Client: An exposed tryptophan marks this site on protein A33 from vaccinia virus, and I have an 89-residue minibinder to set against it.

The target sequence: STTQYDHKESCNGLYYQGSCYILHSDYQMFSDAAANCTAESSTLPNKSDVMITWLIDYVEDTWGSDGNPITKTTSDYQDSDVSQEVRKYFCVKTMN

The starting binder: LNLKGLSPKERENEIDTLIQQIRFTINFVREEKRAAGRPVSARDERLFRRAEALADRVERRGDLAAASEADVARLDRFRQRLIAVAKRN

Predicted structure:
Amino acid sequence: STTQYDHKESCNGLYYQGSCYILHSDYQMFSDAAANCTAESSTLPNKSDVMITWLIDYVEDTWGSDGNPITKTTSDYQDSDVSQEVRKYFCVKTMN
Amino acid sequence: LNLKGLSPKERENEIDTLIQQIRFTINFVREEKRAAGRPVSARDERLFRRAEALADRVERRGDLAAASEADVARLDRFRQRLIAVAKRN
Repeated sequence: STTQYDHKESCNGLYYQGSCYILHSDYQMFSDAAANCTAESSTLPNKSDVMITWLIDYVEDTWGSDGNPITKTTSDYQDSDVSQEVRKYFCVKTMN
Repeated sequence: LNLKGLSPKERENEIDTLIQQIRFTINFVREEKRAAGRPVSARDERLFRRAEALADRVERRGDLAAASEADVARLDRFRQRLIAVAKRN
């Protein structure tokens, strides 16, 4: 069976609506974080998927799939050139 | 956290998710402190123990959907406090 309960038990991270959000606490530049997630058959979180959910409390200020830190607002991250910043990140995998 | 209008199954899922968040956050802080070679503070350990004890009590009853509104609110307050601890580290 592929029930939500079975998938949640398989998720070594935060489970939300069929996806598993796995924290990587190593600090990486965006491009390296994205590559690490891809190597795990995963992606960085999409801001629109998480912004209005309880997940926002965990993913705020971690890398988003658009190359910016995820924020609690709809405003784009505006204050700095993020290309040299390092941040923690989550990798997201759909649990089928 | 608003559970009004949820079916028993939906309520069960939301409370289970709340407990998942609590346990995840506590484990995250403990692992970060262990990796840094530092102990979790006495204040934070008391918070962890209290949150775990409530979560354990709610789970041991065997029917998450039946958890009282007071216990749910208390769990949610623990979750918020735990996130604050995690962000300080």

Consultant: That tryptophan is the target's Trp54, near its Asp57 and Tyr58. The binder faces them with helices 1 and 3. All the structures and binding effects we discuss come from computation, not from measurement.

Client: Call the best design so far the baseline. Would the binder bind better or worse after Asp16→Trp?

Consultant: Much better, by prediction. This helix 1 position trades a salt bridge with target Lys8 for packing against Lys8 and Tyr15, probably burying more surface. Binder Asn13 and Gln21 also gain hydrogen bonds to target Lys8 and Tyr58, respectively. This variant becomes the baseline.

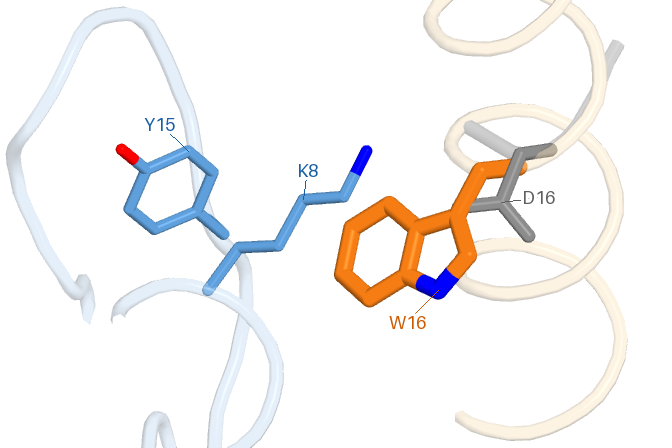
Asp16→Trp beside target Lys8 and Tyr15, with the old side chain gray, the new one orange and target residues blue. These views use one predicted model apiece and draw its polar contacts as dashes; the text follows the consensus of the predictions, so the two can differ.

Client: Does Ile83→Ser raise, lower or preserve binding?

Consultant: It lowers predicted binding sharply. Ile83, on helix 3, rests against target Asp57 and Tyr58, and with serine no reliable complex emerges. A small polar group presumably cannot replace that nonpolar cover.

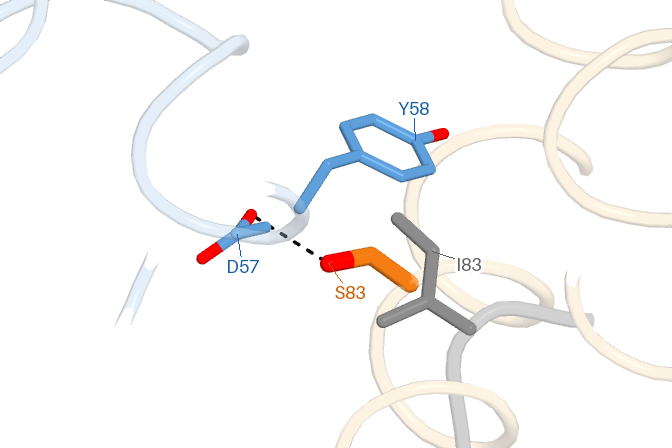
Ile83→Ser with target Asp57 and Tyr58.

Client: What is the expected outcome of Thr17→Ile + Gln20→Lys + Phe24→Trp + Lys87→Gly?

Consultant: Likely much impaired relative to the baseline. On helix 1, Thr17 meets target Trp54, Gln20 hydrogen-bonds to the target's Tyr15 backbone, and Phe24 nestles among target Leu14, Leu23, Tyr58 and Phe90. On helix 3, Lys87 pairs with target Glu60. The variant cannot be placed with confidence, and no single mutation can be blamed.

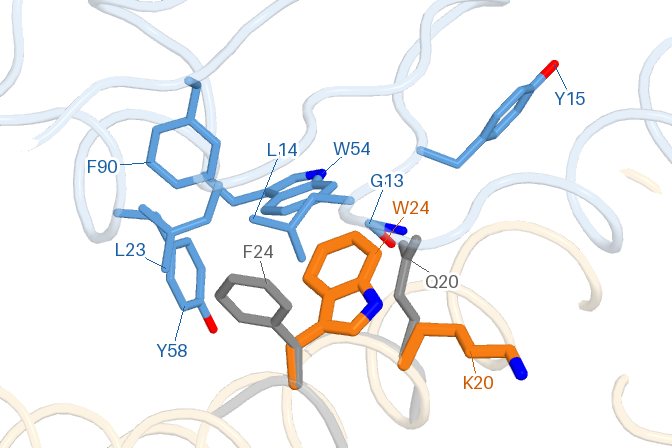
Phe24→Trp and Gln20→Lys overlaid on the earlier pose, near target Leu14, Tyr15, Leu23, Tyr58 and Phe90.

Client: How would Ile83→Val change the interaction?

Consultant: It is predicted to weaken it. Valine still touches target Asp57 but no longer reaches Tyr58, and a new contact between binder Lys87 and target Asp57 does not compensate. Isoleucine's extra carbon seems to matter.

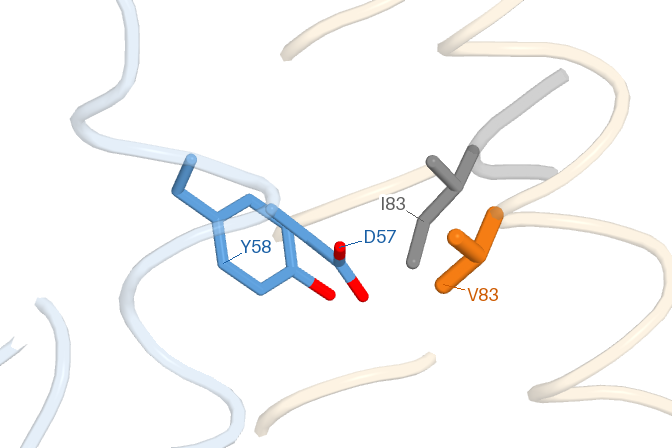
Ile83→Val with target Asp57 and Tyr58.

Client: Would binding be better or worse after Gln20→Asn?

Consultant: Far worse, as modelled. Asparagine hydrogen-bonds to the target backbone at Gly13 and Tyr15 but gives up glutamine's packing against Leu14 and Tyr15. Binder Gln21 also loses its hydrogen bond to target Tyr58, Ile83 its contact with that ring, and Arg79 its salt bridge to target Asp57. The shorter side chain may pull the interface out of register.

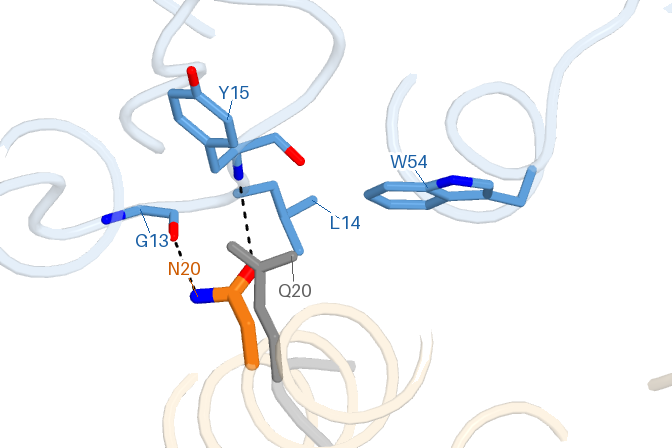
Gln20→Asn with target Gly13, Leu14, Tyr15 and Trp54.

Client: Does Thr17→Phe raise, lower or preserve binding?

Consultant: It greatly lowers computed binding. Threonine lies against target Trp54, whereas phenylalanine leaves the binder without a convincing placement. With these neighbours, the ring may lack room.

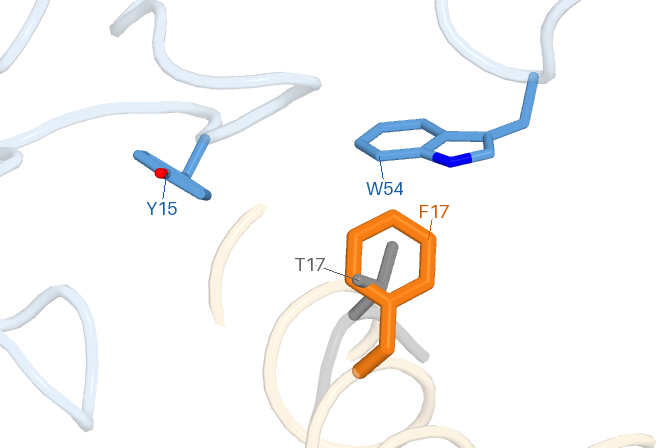
Thr17→Phe with target Tyr15 and Trp54.

Client: What should I expect from Glu14→Met?

Consultant: Binding is likely comparable to the baseline, which we keep. Neither side chain at this helix 1 position holds a consistent contact with the target here.

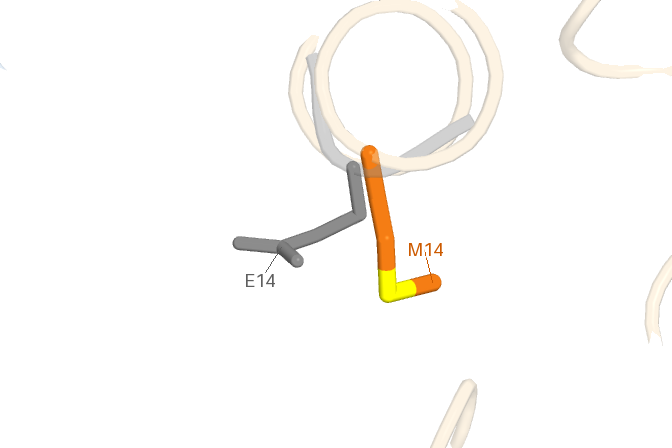
Glu14→Met, with no target residue near enough to draw.

Client: How would Glu32→Ser change the interaction?

Consultant: It would be expected to weaken it. Glu32, on helix 1, forms a salt bridge with target Lys88. Serine is short and uncharged, and finds no lasting partner.

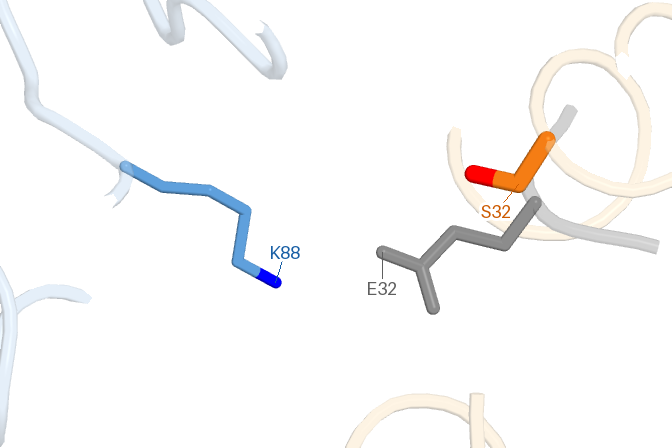
Glu32→Ser with target Lys88.

Client: Better or worse after Leu54→Phe in the binder?

Consultant: Much worse, the prediction says. This helix 2 position has no stable target contact before or after, so the contacts don't explain it. The larger ring might disturb the binder's own fold.

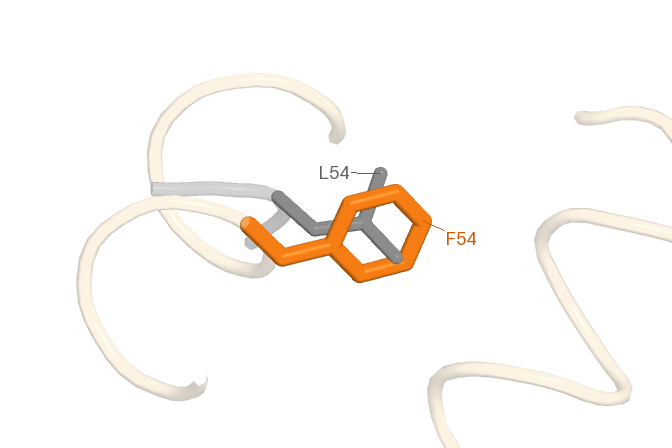
Binder Leu54→Phe, with no target residue near enough to draw.

Client: Does Gln20→Glu raise, lower or preserve binding?

Consultant: It lowers expected binding steeply, leaving no dependable bound arrangement. Glutamate has glutamine's length but carries a charge and lacks the amide's hydrogen-bond donor, plausibly a poor match for the target's Tyr15 backbone. Taken with asparagine, this suggests that both reach and chemistry count.

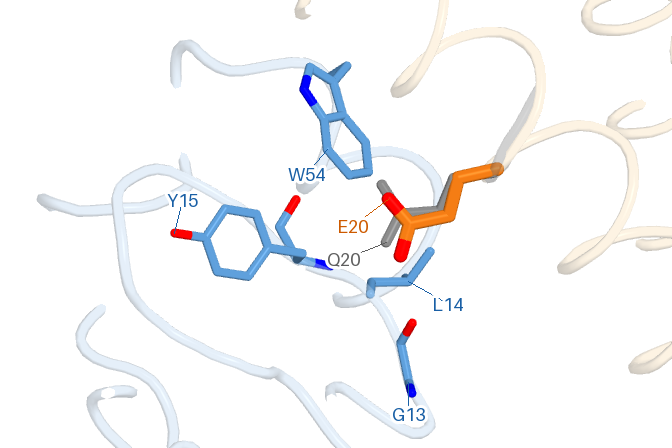
Gln20→Glu overlaid on the earlier pose, with target Gly13, Leu14, Tyr15 and Trp54.

Client: What is the expected outcome of Phe28→Asn?

Consultant: Likely improved, and it becomes the baseline. On helix 1, asparagine keeps the contact with target Leu23 and adds a hydrogen bond to target Ser25. Binder Glu32 now bonds to that serine too, although binder Thr25 loses its hydrogen bond to target Tyr58. This partly polar patch seems to suit an amide.

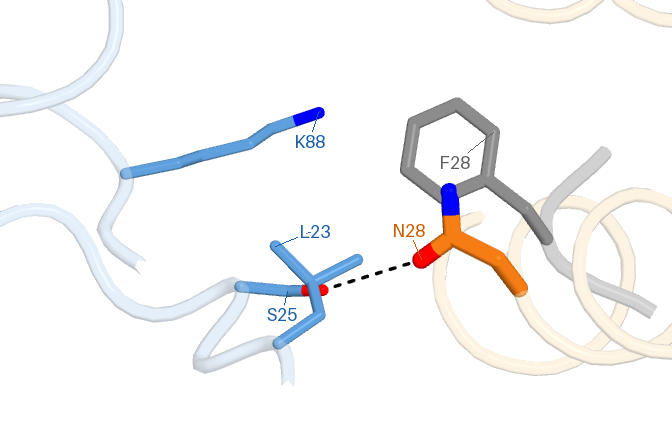
Phe28→Asn with target Leu23, Ser25 and Lys88.

Client: How would Asn13→Lys + Gln21→Tyr + Phe24→Met + Lys87→Ser change the interaction?

Consultant: It would weaken it severely, by prediction, and where the binder sits becomes uncertain. The original residues supply hydrogen bonds to target Lys8 and Tyr58, aromatic packing around target Leu14 and Phe90, and a salt bridge to target Glu60. Their separate shares in the loss are unknown.

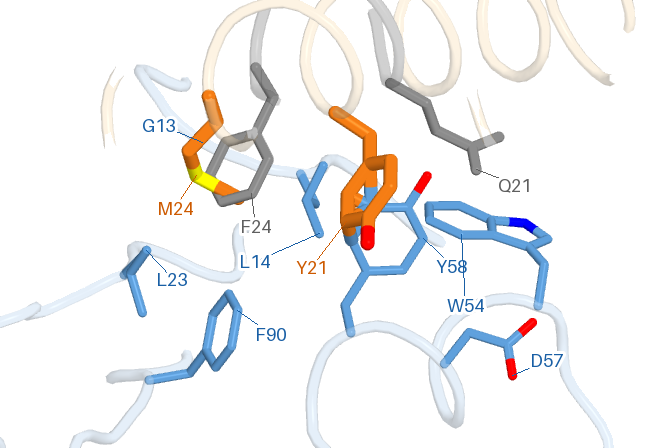
Phe24→Met and Gln21→Tyr near target Leu14, Leu23, Trp54, Tyr58 and Phe90.

Client: Does Thr17→Phe + Gln21→Leu + Thr25→Ile + Arg79→Phe raise, lower or preserve binding?

Consultant: It raises predicted binding greatly, and all four mutations enter the baseline. The binder shifts on the target. Position 17 leaves target Trp54 for Leu14, Tyr16, Ile52 and Leu55. Leu21 gives up glutamine's contacts with target Tyr58 and lies against Leu14 and Trp54, while Ile25 presses on target Tyr58, which threonine only grazes. On helix 3, Phe79 exchanges a salt bridge with target Asp57 for packing against Trp54 and Asp57.

Elsewhere, binder Leu1 and Leu18 reach target Trp54, and binder Asn28 hydrogen-bonds to target Tyr58. Binder Asn13, Trp16 and Gln20 lose contacts with target Lys8, Tyr15 and Leu14, respectively. Since Thr17→Phe alone fares badly, the shift may be what gives its ring room, but the credit belongs to the combination.

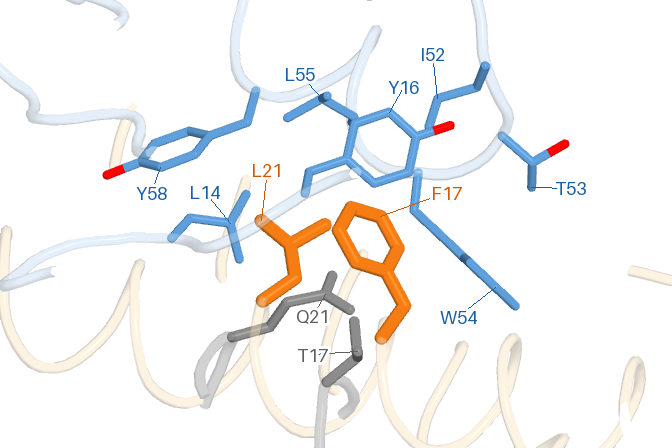
Thr17→Phe and Gln21→Leu near target Leu14, Tyr16, Ile52, Trp54, Leu55 and Tyr58.

Client: What should I expect from Ile25→Ala?

Consultant: Binding is likely much impaired. Alanine still touches target Tyr58, but binder Phe17 loses target Ile52 and binder Ile83 loses target Asp57. New hydrogen bonds from binder Gln80 and Lys87 to that aspartate don't make up for it. Isoleucine's bulk may brace this arrangement.

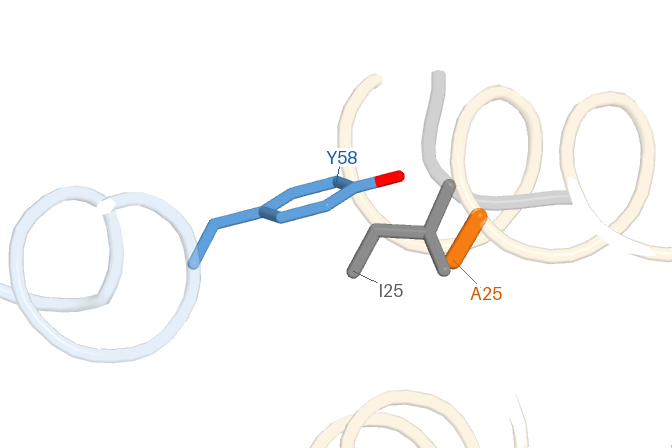
Ile25→Ala with target Tyr58.

Client: How would Leu1→Ser change the interaction?

Consultant: It likely wouldn't change it, so the baseline stays. This terminal loop residue lets go of target Trp54, and binder Phe17 loses target Ile52. Both contacts appear dispensable.

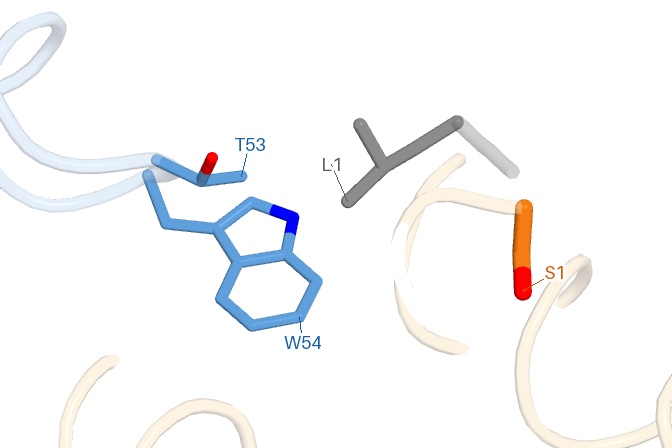
Leu1→Ser with target Thr53 and Trp54.

Client: Better or worse after Glu32→Lys + Asp76→Met + Ile83→Tyr + Lys87→Tyr?

Consultant: Far worse, as computed, with no trustworthy complex. In the baseline, Glu32 pairs with target Lys88. On helix 3, Asp76 hydrogen-bonds to target Trp54, Ile83 covers target Asp57 and Tyr58, and Lys87 bonds to the target backbone at Tyr58 and Glu60. Charge repulsion and crowding are plausible causes, but neither is isolated.

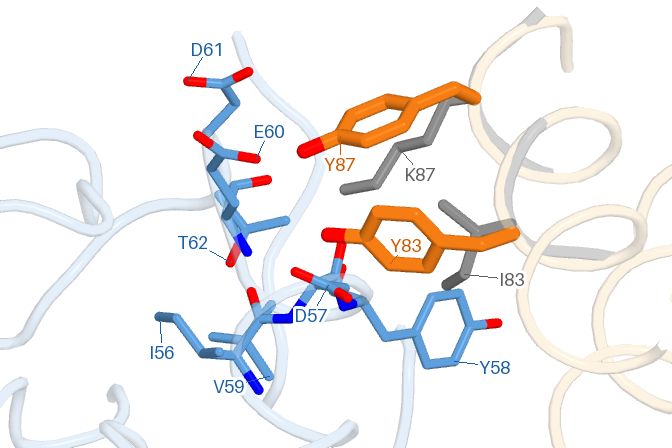
Lys87→Tyr and Ile83→Tyr overlaid on the earlier pose, near target Asp57, Tyr58 and Glu60.

Client: Which design comes out best overall?

Consultant: The one carrying Asp16→Trp + Thr17→Phe + Gln21→Leu + Thr25→Ile + Phe28→Asn + Arg79→Phe. It is predicted to bind far better than the start, with a confidently modelled interface.

Its sequence: LNLKGLSPKERENEIWFLIQLIRFIINNVREEKRAAGRPVSARDERLFRRAEALADRVERRGDLAAASEADVARLDRFFQRLIAVAKRN

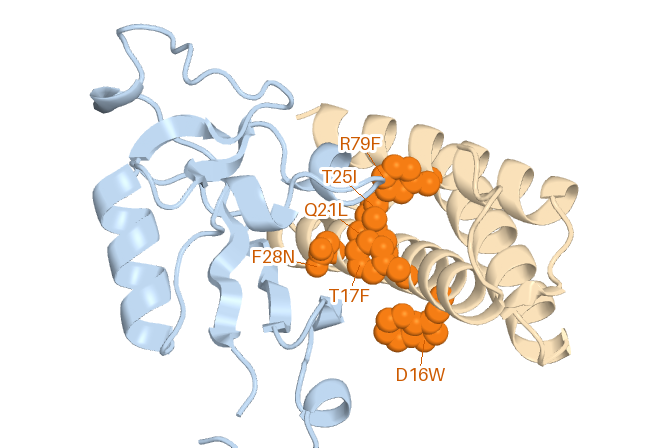
The final complex, with the target pale blue, the binder pale orange and side chains that differ from the start as orange spheres.

Client: So what does this target want from a binder?

Consultant: The predictions favor nonpolar cover over target Leu14, Trp54 and Tyr58. In the binder, that comes from Phe17, Leu21, Ile25 and Phe79 as a set, alongside Phe24 and Ile83. Around this core they favor a small amide at binder position 28, an acid at 32 facing target Lys88, and glutamine at 20. Binder Trp16 helps when introduced, though it has no steady target contact in the final arrangement.

They argue against shrinking binder Ile25 or Ile83, shortening or charging Gln20, stripping the charge from Glu32, and putting phenylalanine at binder position 54, or at 17 without its accompanying mutations.